Researcher: How can a small protein hold on to a site that combines backbone groups needing hydrogen bonds with hydrophobic side chains needing cover from water? That is the problem for a 73-residue minibinder against a phospholipase/carboxylesterase from Atopomonas hussainii.

The target sequence, possibly one domain of the protein, is: MAGFSQGGAVALHCAYRILQQPLAGVIGLSTYLLNSGEPANATNLAQTPLLYLHGQRDDVVPFRLGQHACAALSELGVSLTAYQHAGYHEVPASCLELIQTWLSERLP

The starting binder is: SFERALLRLARRRLPGAYTPGGVVITIREFLDVYRDVYRRYPGEVSPAALSRRNIARGFALVLRFLIEDDLRQ

The predicted pose of the binder on its target:
Amino acid sequence: MAGFSQGGAVALHCAYRILQQPLAGVIGLSTYLLNSGEPANATNLAQTPLLYLHGQRDDVVPFRLGQHACAALSELGVSLTAYQHAGYHEVPASCLELIQTWLSERLP
Amino acid sequence: SFERALLRLARRRLPGAYTPGGVVITIREFLDVYRDVYRRYPGEVSPAALSRRNIARGFALVLRFLIEDDLRQ
């Protein structure tokens, strides 16, 4: 599952708090964590790796919100790979290879 | 080209606008589109197009394309 901005917040929420089974991976792009009363699923935290990308100059979803999300998920035991770029609220073409490589190692 | 056909079909079939102000896609939704394009253009695409590397490349291209399309709002 991959999500950008608000779609990323939905993807993270679904993957770690809603789904009853782990995913092969989640890609969170320029995103944040939703506030929810729902407990995170321990199996999904342990078995769903995360790729996280965010622009340092993002003026729509401040970069610090994504750093907070990564810190929180990492503290809960998520295996995550985080990458930051110098851009804004976007996914630069230079990030395509990173996404491709990360995903190819985790496709069934 | 295969990539051009992939992006065209993805724009029509993948509901990237299901979340206002953002894009979300699953590998299952993407693979349905990817396989349909592959079936329509078998002479233009080598068997390697079904490799994990090439599927992952297609996913990354479609993901970025849908994000850029959403941002043009």

Modeller: The structures and outcomes here are all computed, so every verdict reflects a predicted interface and not a measured affinity. At the start, the binder's strand pairs with the backbone of target A2 and F4, while its third helix lies across that target strand and the stretch from target V91 to L107. Each candidate is made from, and compared with, the best design so far, called the reference.

Researcher: What does the replacement D32->P do in the binder's second helix?

Modeller: Predicted binding is stronger, and this candidate becomes the reference. Neither aspartate nor proline has a lasting contact with the target, so the contacts do not explain the gain. Proline restricts the backbone, which might influence the binder's shape.

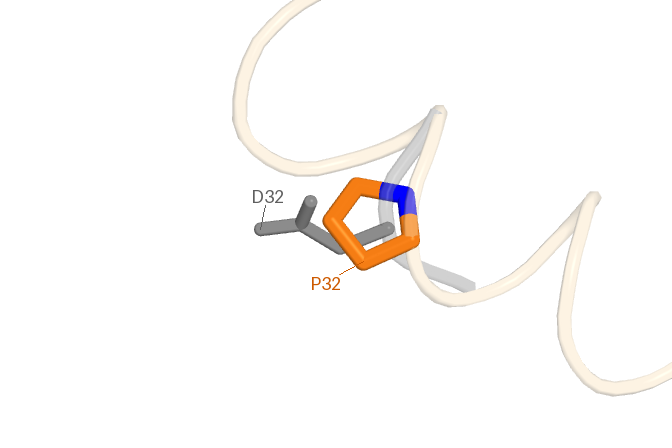
D32->P is shown with the old side chain gray and the new one orange; target residues, blue in the close-ups, are too distant to appear here. Throughout, dashed lines are the polar contacts of just the one model drawn; some don't hold up in repeat predictions, and the text doesn't count them.

Researcher: What about P20->R + V24->A?

Modeller: The score is essentially level, so the reference stays. In the loop before the binder's strand, position 20 only grazes target Q6 with either side chain. On the strand, V24 rests against target M1 and G7, whereas the shorter alanine reaches only G7. That loss is tolerated in this pair.

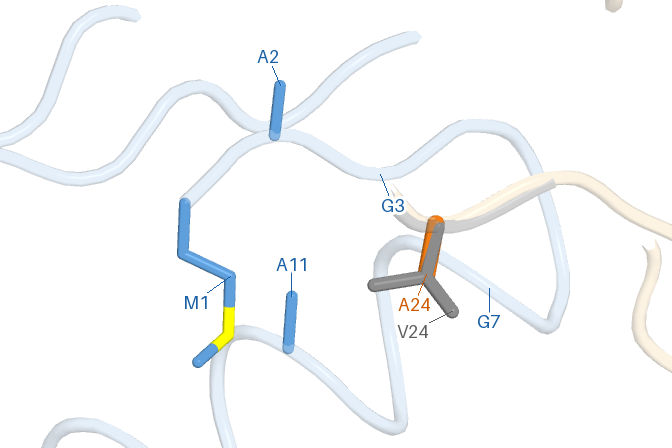
V24->A is shown with target M1, A2, G3, G7 and A11.

Researcher: How does R64->H fare in the third helix?

Modeller: It is predicted to destabilize the complex and is not kept. Arginine hydrogen-bonds to the backbone of target V91 and lies along P92, A93 and L96. Histidine retains the bond and the L96 contact but loses the other two, although binder I67 now meets target V91. Arginine's reach or charge probably matters beyond the hydrogen bond alone.

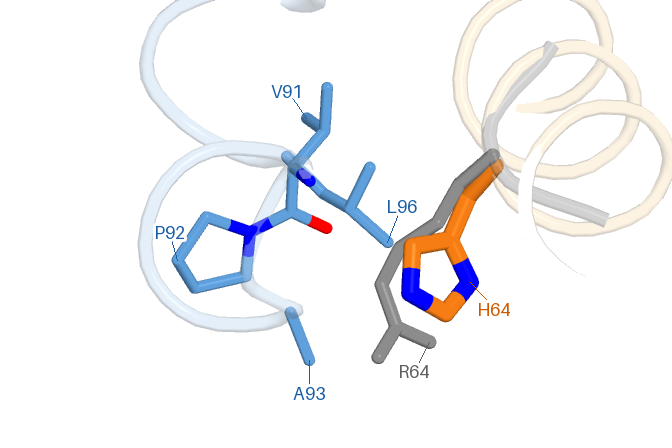
R64->H appears beside target V91, P92, A93 and L96.

Researcher: And G21->L + A56->Y?

Modeller: Predicted binding is far weaker, so both are dropped. In the binder's loop, leucine trades glycine's backbone bonds with target S5 and Q6 for one with G7, and touches Q6 and V10. In the third helix, tyrosine keeps alanine's contacts with target Q100, L103 and S104 and bonds to the P108 backbone. Binder R52 and A60 gain contacts, but I27, R52 and I55 all stop packing against target L107. Added bulk may disturb the fit, though this pair cannot show which replacement is responsible.

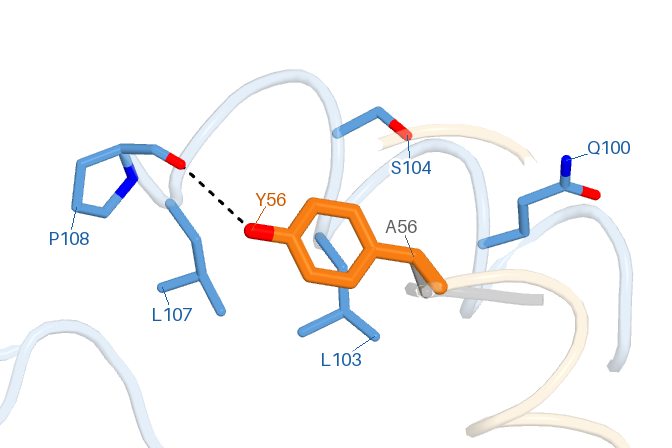
A56->Y is drawn among target Q100, L103, S104, L107 and P108.

Researcher: What follows from T26->A, just after the binder's strand?

Modeller: Predicted binding hardly changes, and the reference keeps threonine. T26 sits against target M1, which alanine only brushes, suggesting that this contact contributes little.

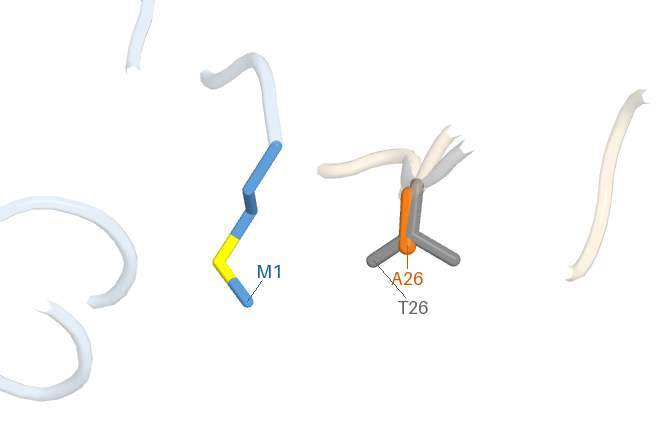
T26->A is shown next to target M1.

Researcher: What happens with I67->V in the third helix?

Modeller: It is computed to be neutral and is not adopted. Valine maintains isoleucine's contact with target F4 and also meets V91. Binder R64 gains packing against target V91 too, and binder R52 bonds to the backbone of target P108. A slightly smaller branched hydrophobic residue apparently serves equally well.

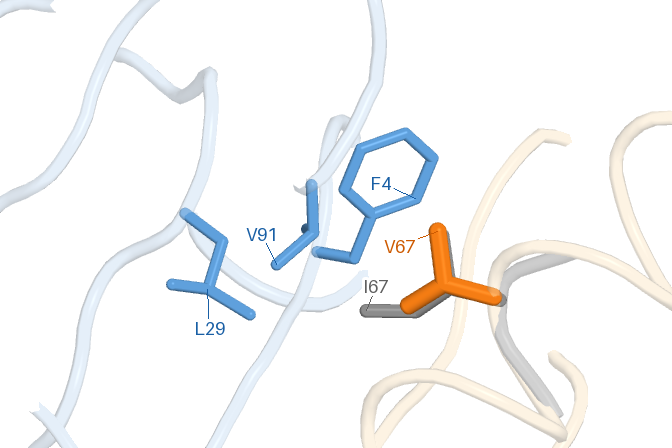
I67->V appears with target F4, L29 and V91.

Researcher: How does R52->Q + R57->V compare, earlier in that helix?

Modeller: The pair is inferior by the score, so both arginines stay. Glutamine preserves the packing and hydrogen bond with target L107 and adds a bond to the P108 backbone. Valine still touches target Q100, as binder A60 now does, but the backbone of binder R53 loses its bond to Q100. That loss or the reduced positive charge could matter; the two replacements are not separated here.

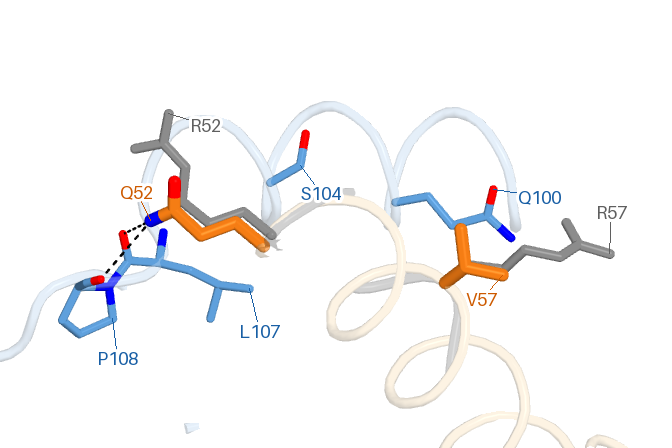
R52->Q + R57->V is shown with target Q100, S104, L107 and P108.

Researcher: What is the result of P20->R + T26->S?

Modeller: It roughly ties with the reference, which stands. Position 20 again only skims target Q6, and serine, lacking threonine's methyl group, has little contact with target M1. Binder R52 gains a bond to the backbone of target P108, while binder G21 loses its backbone bond with Q6. Both replaced loop positions appear tolerant.

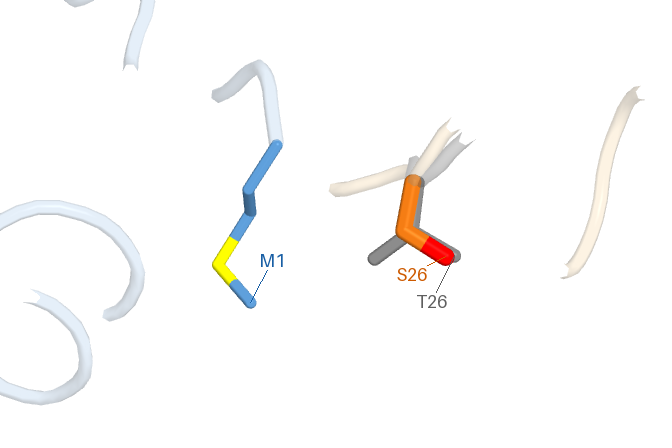
T26->S is drawn beside target M1.

Researcher: And V23->N + R53->Y?

Modeller: This combination is computed to be unfavorable and is set aside. Binder position 23 still pairs with the backbone of target F4, and position 53 keeps its packing and backbone bond with target Q100, so the contacts offer no explanation. Asparagine generally suits a strand less well than valine, but the tyrosine could equally be responsible.

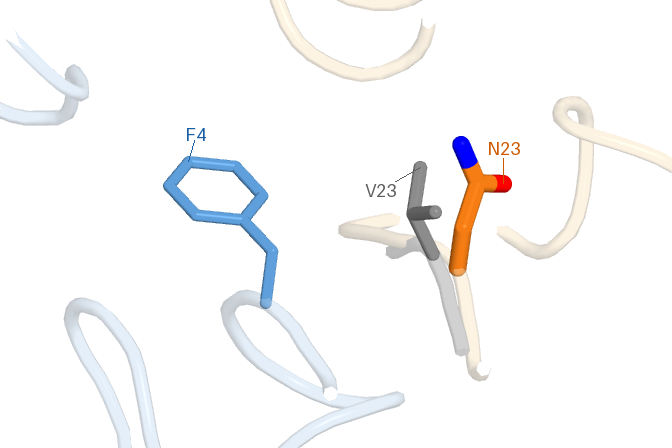
V23->N appears next to target F4.

Researcher: What does V23->A + A60->V give?

Modeller: It is predicted to destabilize the complex greatly, and neither replacement is kept. Alanine at 23 preserves the backbone pairing with target F4. In the third helix, A60 touches target I99, while valine also reaches L96 and Q100. Elsewhere, binder G21 and R53 lose their bonds to target Q6 and Q100, and binder V24 leaves target M1. Valine may wedge the surfaces apart, or alanine may weaken the strand, or both.

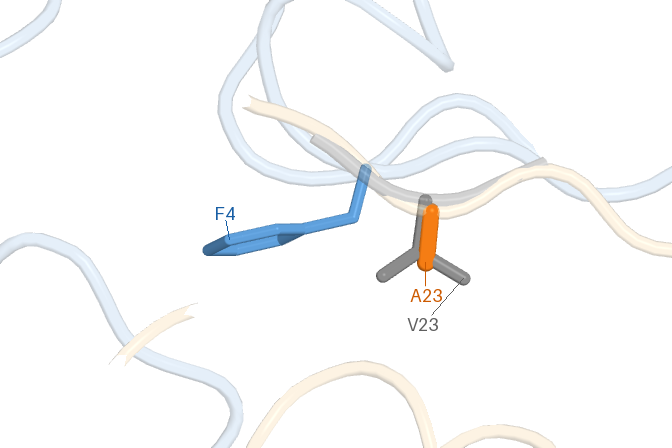
V23->A is shown with target F4.

Researcher: How does R64->E turn out?

Modeller: Predicted binding is weaker, so arginine remains. Glutamate touches target L96 but loses P92, A93 and the bond to the V91 backbone, while binder I67 picks up a V91 contact. A carboxylate cannot donate a hydrogen bond to a carbonyl. Since histidine keeps that bond and also falls short, the shared loss of packing or positive charge is the likelier common cause.

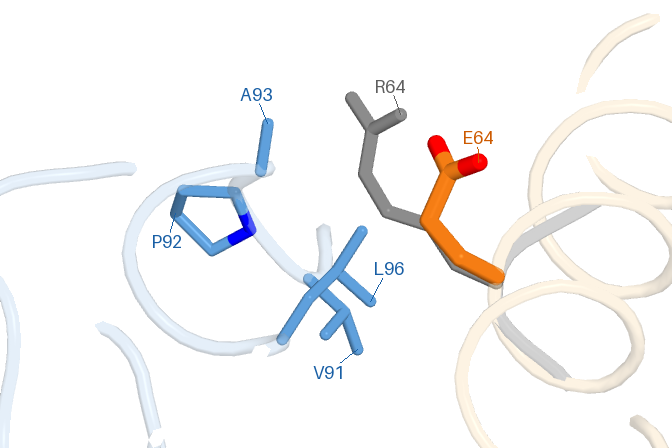
R64->E is drawn with target V91, P92, A93 and L96.

Researcher: What about L71->Q, at the end of the third helix?

Modeller: It makes no appreciable difference to the score, and leucine stays. Glutamine lies against target F4 as leucine does and adds a hydrogen bond to the backbone of target H89. That bond may only repay the cost of taking the amide out of water.

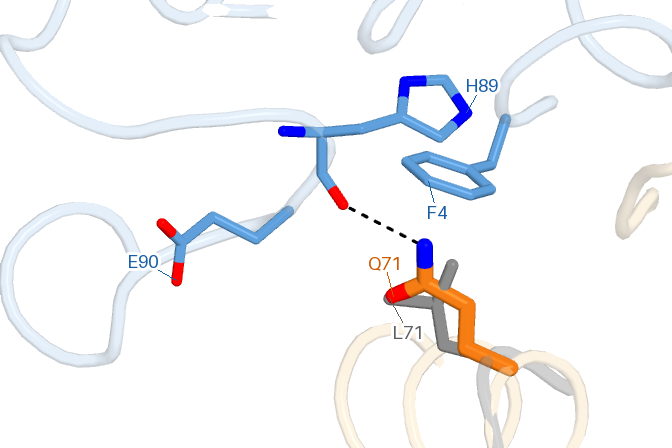
L71->Q appears beside target F4, H89 and E90.

Researcher: And F65->A in the same helix?

Modeller: This candidate is superior by the score and becomes the reference, carrying D32->P with it. Neither phenylalanine nor alanine engages the target consistently, so the contacts leave the result unexplained. Alanine's preference for helices is one possible indirect reason.

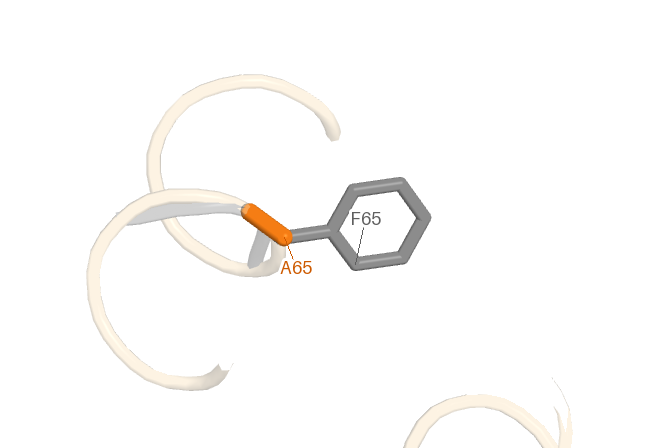
F65->A is shown with no target residue near enough to draw.

Researcher: What comes of T19->I + P42->R, both in binder loops?

Modeller: Together they are predicted to stabilize the complex, and both enter the reference. T19 only grazes target G7, whereas isoleucine settles against Q6, G7 and V10. Position 42 has no persistent target contact before or after, and binder R53 stops packing against target Q100. The new hydrophobic cover at 19 is a plausible cause, but an indirect contribution from R42 cannot be excluded.

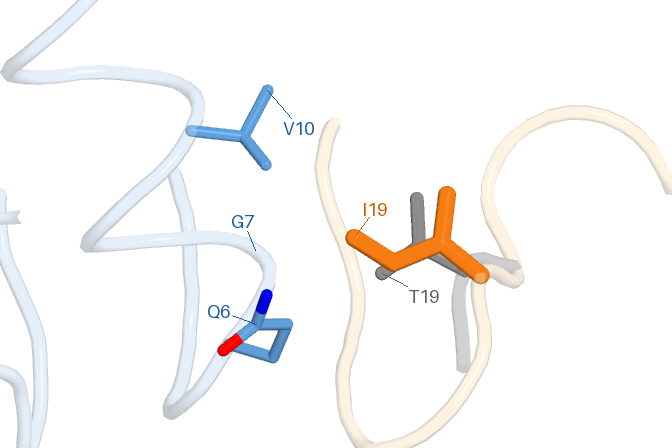
T19->I is drawn with target Q6, G7 and V10.

Researcher: How does R57->F fare?

Modeller: Predicted binding is about the same, leaving the reference as it is. Phenylalanine rests against target Q100, as arginine does. A positive charge therefore seems unnecessary here, at least when another large side chain takes its place.

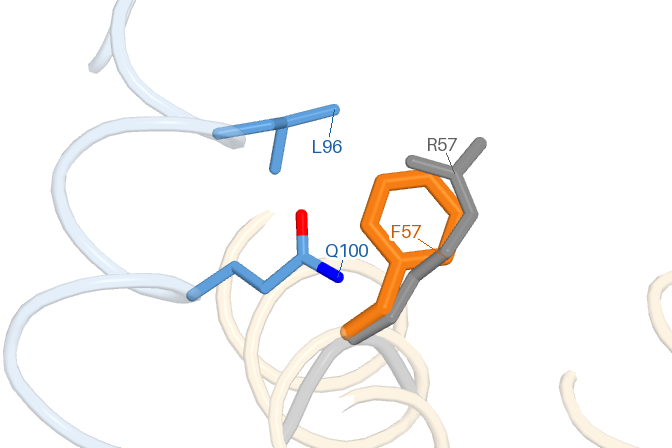
R57->F appears with target L96 and Q100.

Researcher: What about I55->M, nearby on that helix?

Modeller: The computed effect is negligible, and isoleucine is retained. I55 touches target L107, while the more flexible methionine finds no regular partner on the target. Taken alone, this contact looks dispensable.

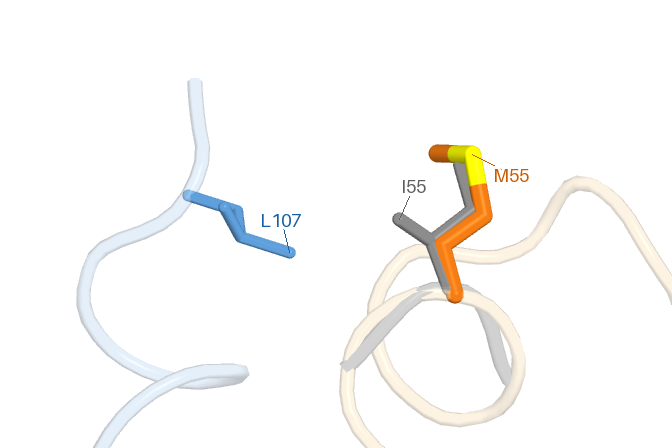
I55->M is shown beside target L107.

Researcher: What does I67->G do?

Modeller: It is far inferior by the score and is discarded. Isoleucine's packing against target F4 dwindles to a glancing contact, and the binder shifts on the target. Glycine both removes hydrophobic surface and tends to loosen helices. Either effect would fit the tolerance of valine, which retains most of the side chain.

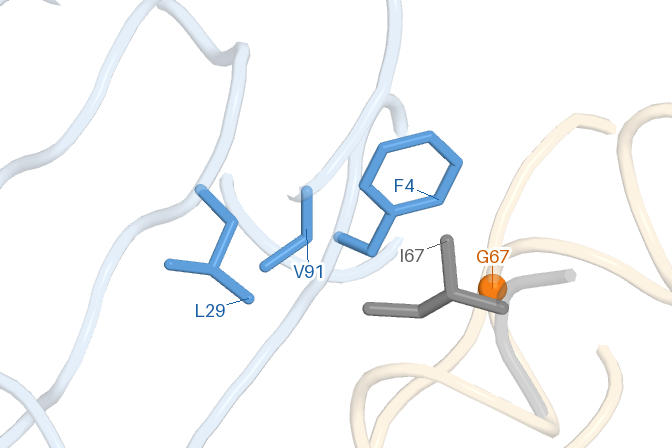
I67->G is drawn with target F4, L29 and V91.

Researcher: And G22->N, at the start of the binder's strand?

Modeller: The replacement is computed to be unfavorable, so glycine stays. G22 lightly touches target F4, S5, Q6 and G7. Asparagine packs against Q6, but binder I19 loses its hold on target Q6, G7 and V10. The added side chain seems to displace a more useful neighbor.

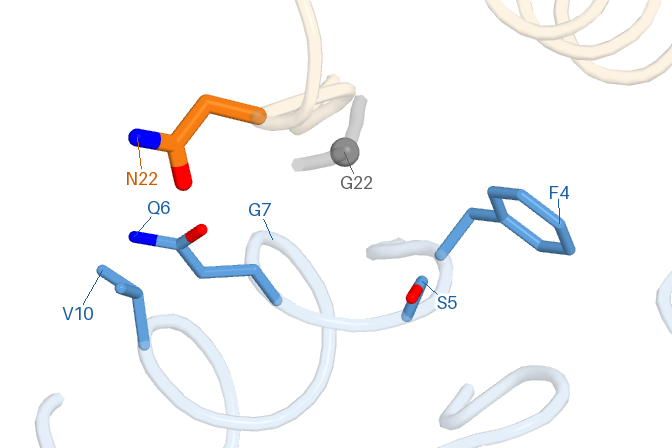
G22->N appears among target F4, S5, Q6, G7 and V10.

Researcher: What happens with G21->R?

Modeller: Predicted binding is much weaker, and the reference is unchanged. Arginine keeps the backbone pairing with target Q6 but loses glycine's backbone bond to S5, while binder R53 regains its packing against target Q100. The candidate with leucine here also loses the S5 bond, and this time position 21 is changed alone. The loop probably depends on glycine's small size or unusual backbone freedom.

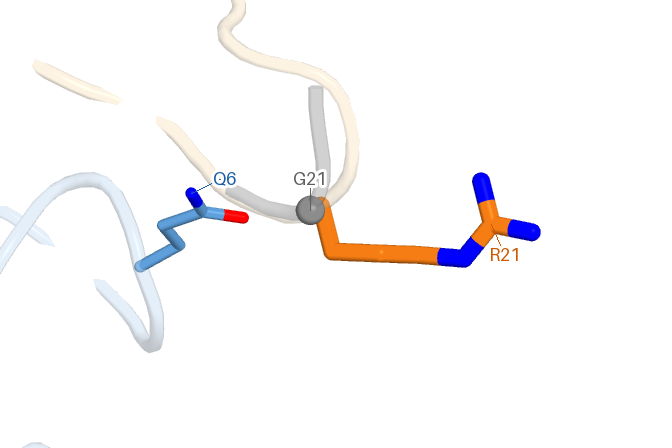
G21->R is shown next to target Q6.

Researcher: Which design is best overall?

Modeller: It is the one carrying T19->I + D32->P + P42->R + F65->A. Its predicted binding is far stronger than that of the starting design, and its interface is modelled with confidence.

Its sequence is: SFERALLRLARRRLPGAYIPGGVVITIREFLPVYRDVYRRYRGEVSPAALSRRNIARGFALVLRALIEDDLRQ

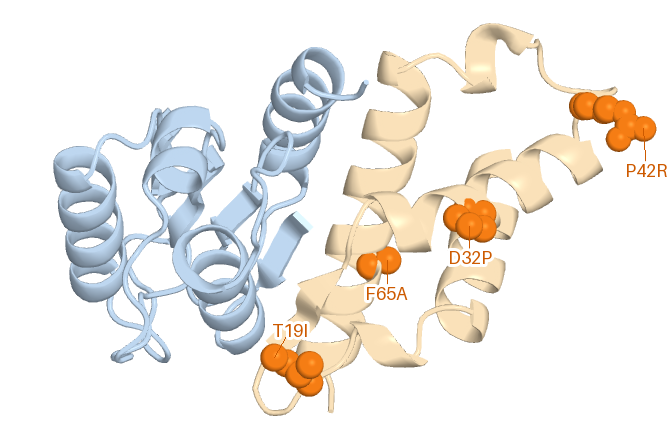
The whole final complex is shown with the target pale blue, the binder pale orange and the side chains that differ from the start as orange spheres.

Researcher: What does this target want from a binder?

Modeller: The predictions favor a binder strand whose V23 and I25 pair with the backbone of target F4 and A2, preceded by glycines at 21 and 22. Hydrophobic isoleucine at 19 appears to suit target Q6, G7 and V10, although its gain is seen only together with R42.

On the binder's third helix, they favor long, positively charged arginine at 64, reaching target V91, P92, A93 and L96, and a branched hydrophobic residue at 67 against target F4. Binder F59 and L63 cover target A2, L29 and L103 between them, but no candidate tests them. Away from the interface, proline at 32 and alanine at 65 are each computed to be favorable. Binder positions 20, 24, 26, 55 and 71 tolerate the replacements tried, and 57 accepts phenylalanine.

The predictions argue against adding side chains at binder positions 21 and 22, placing histidine or glutamate at 64, and reducing 67 to glycine. More tentatively, because the evidence comes from paired replacements, they favor keeping valine at 23, arginines at 52 and 53, and small alanines at 56 and 60, where the binder lies close to the target's helix.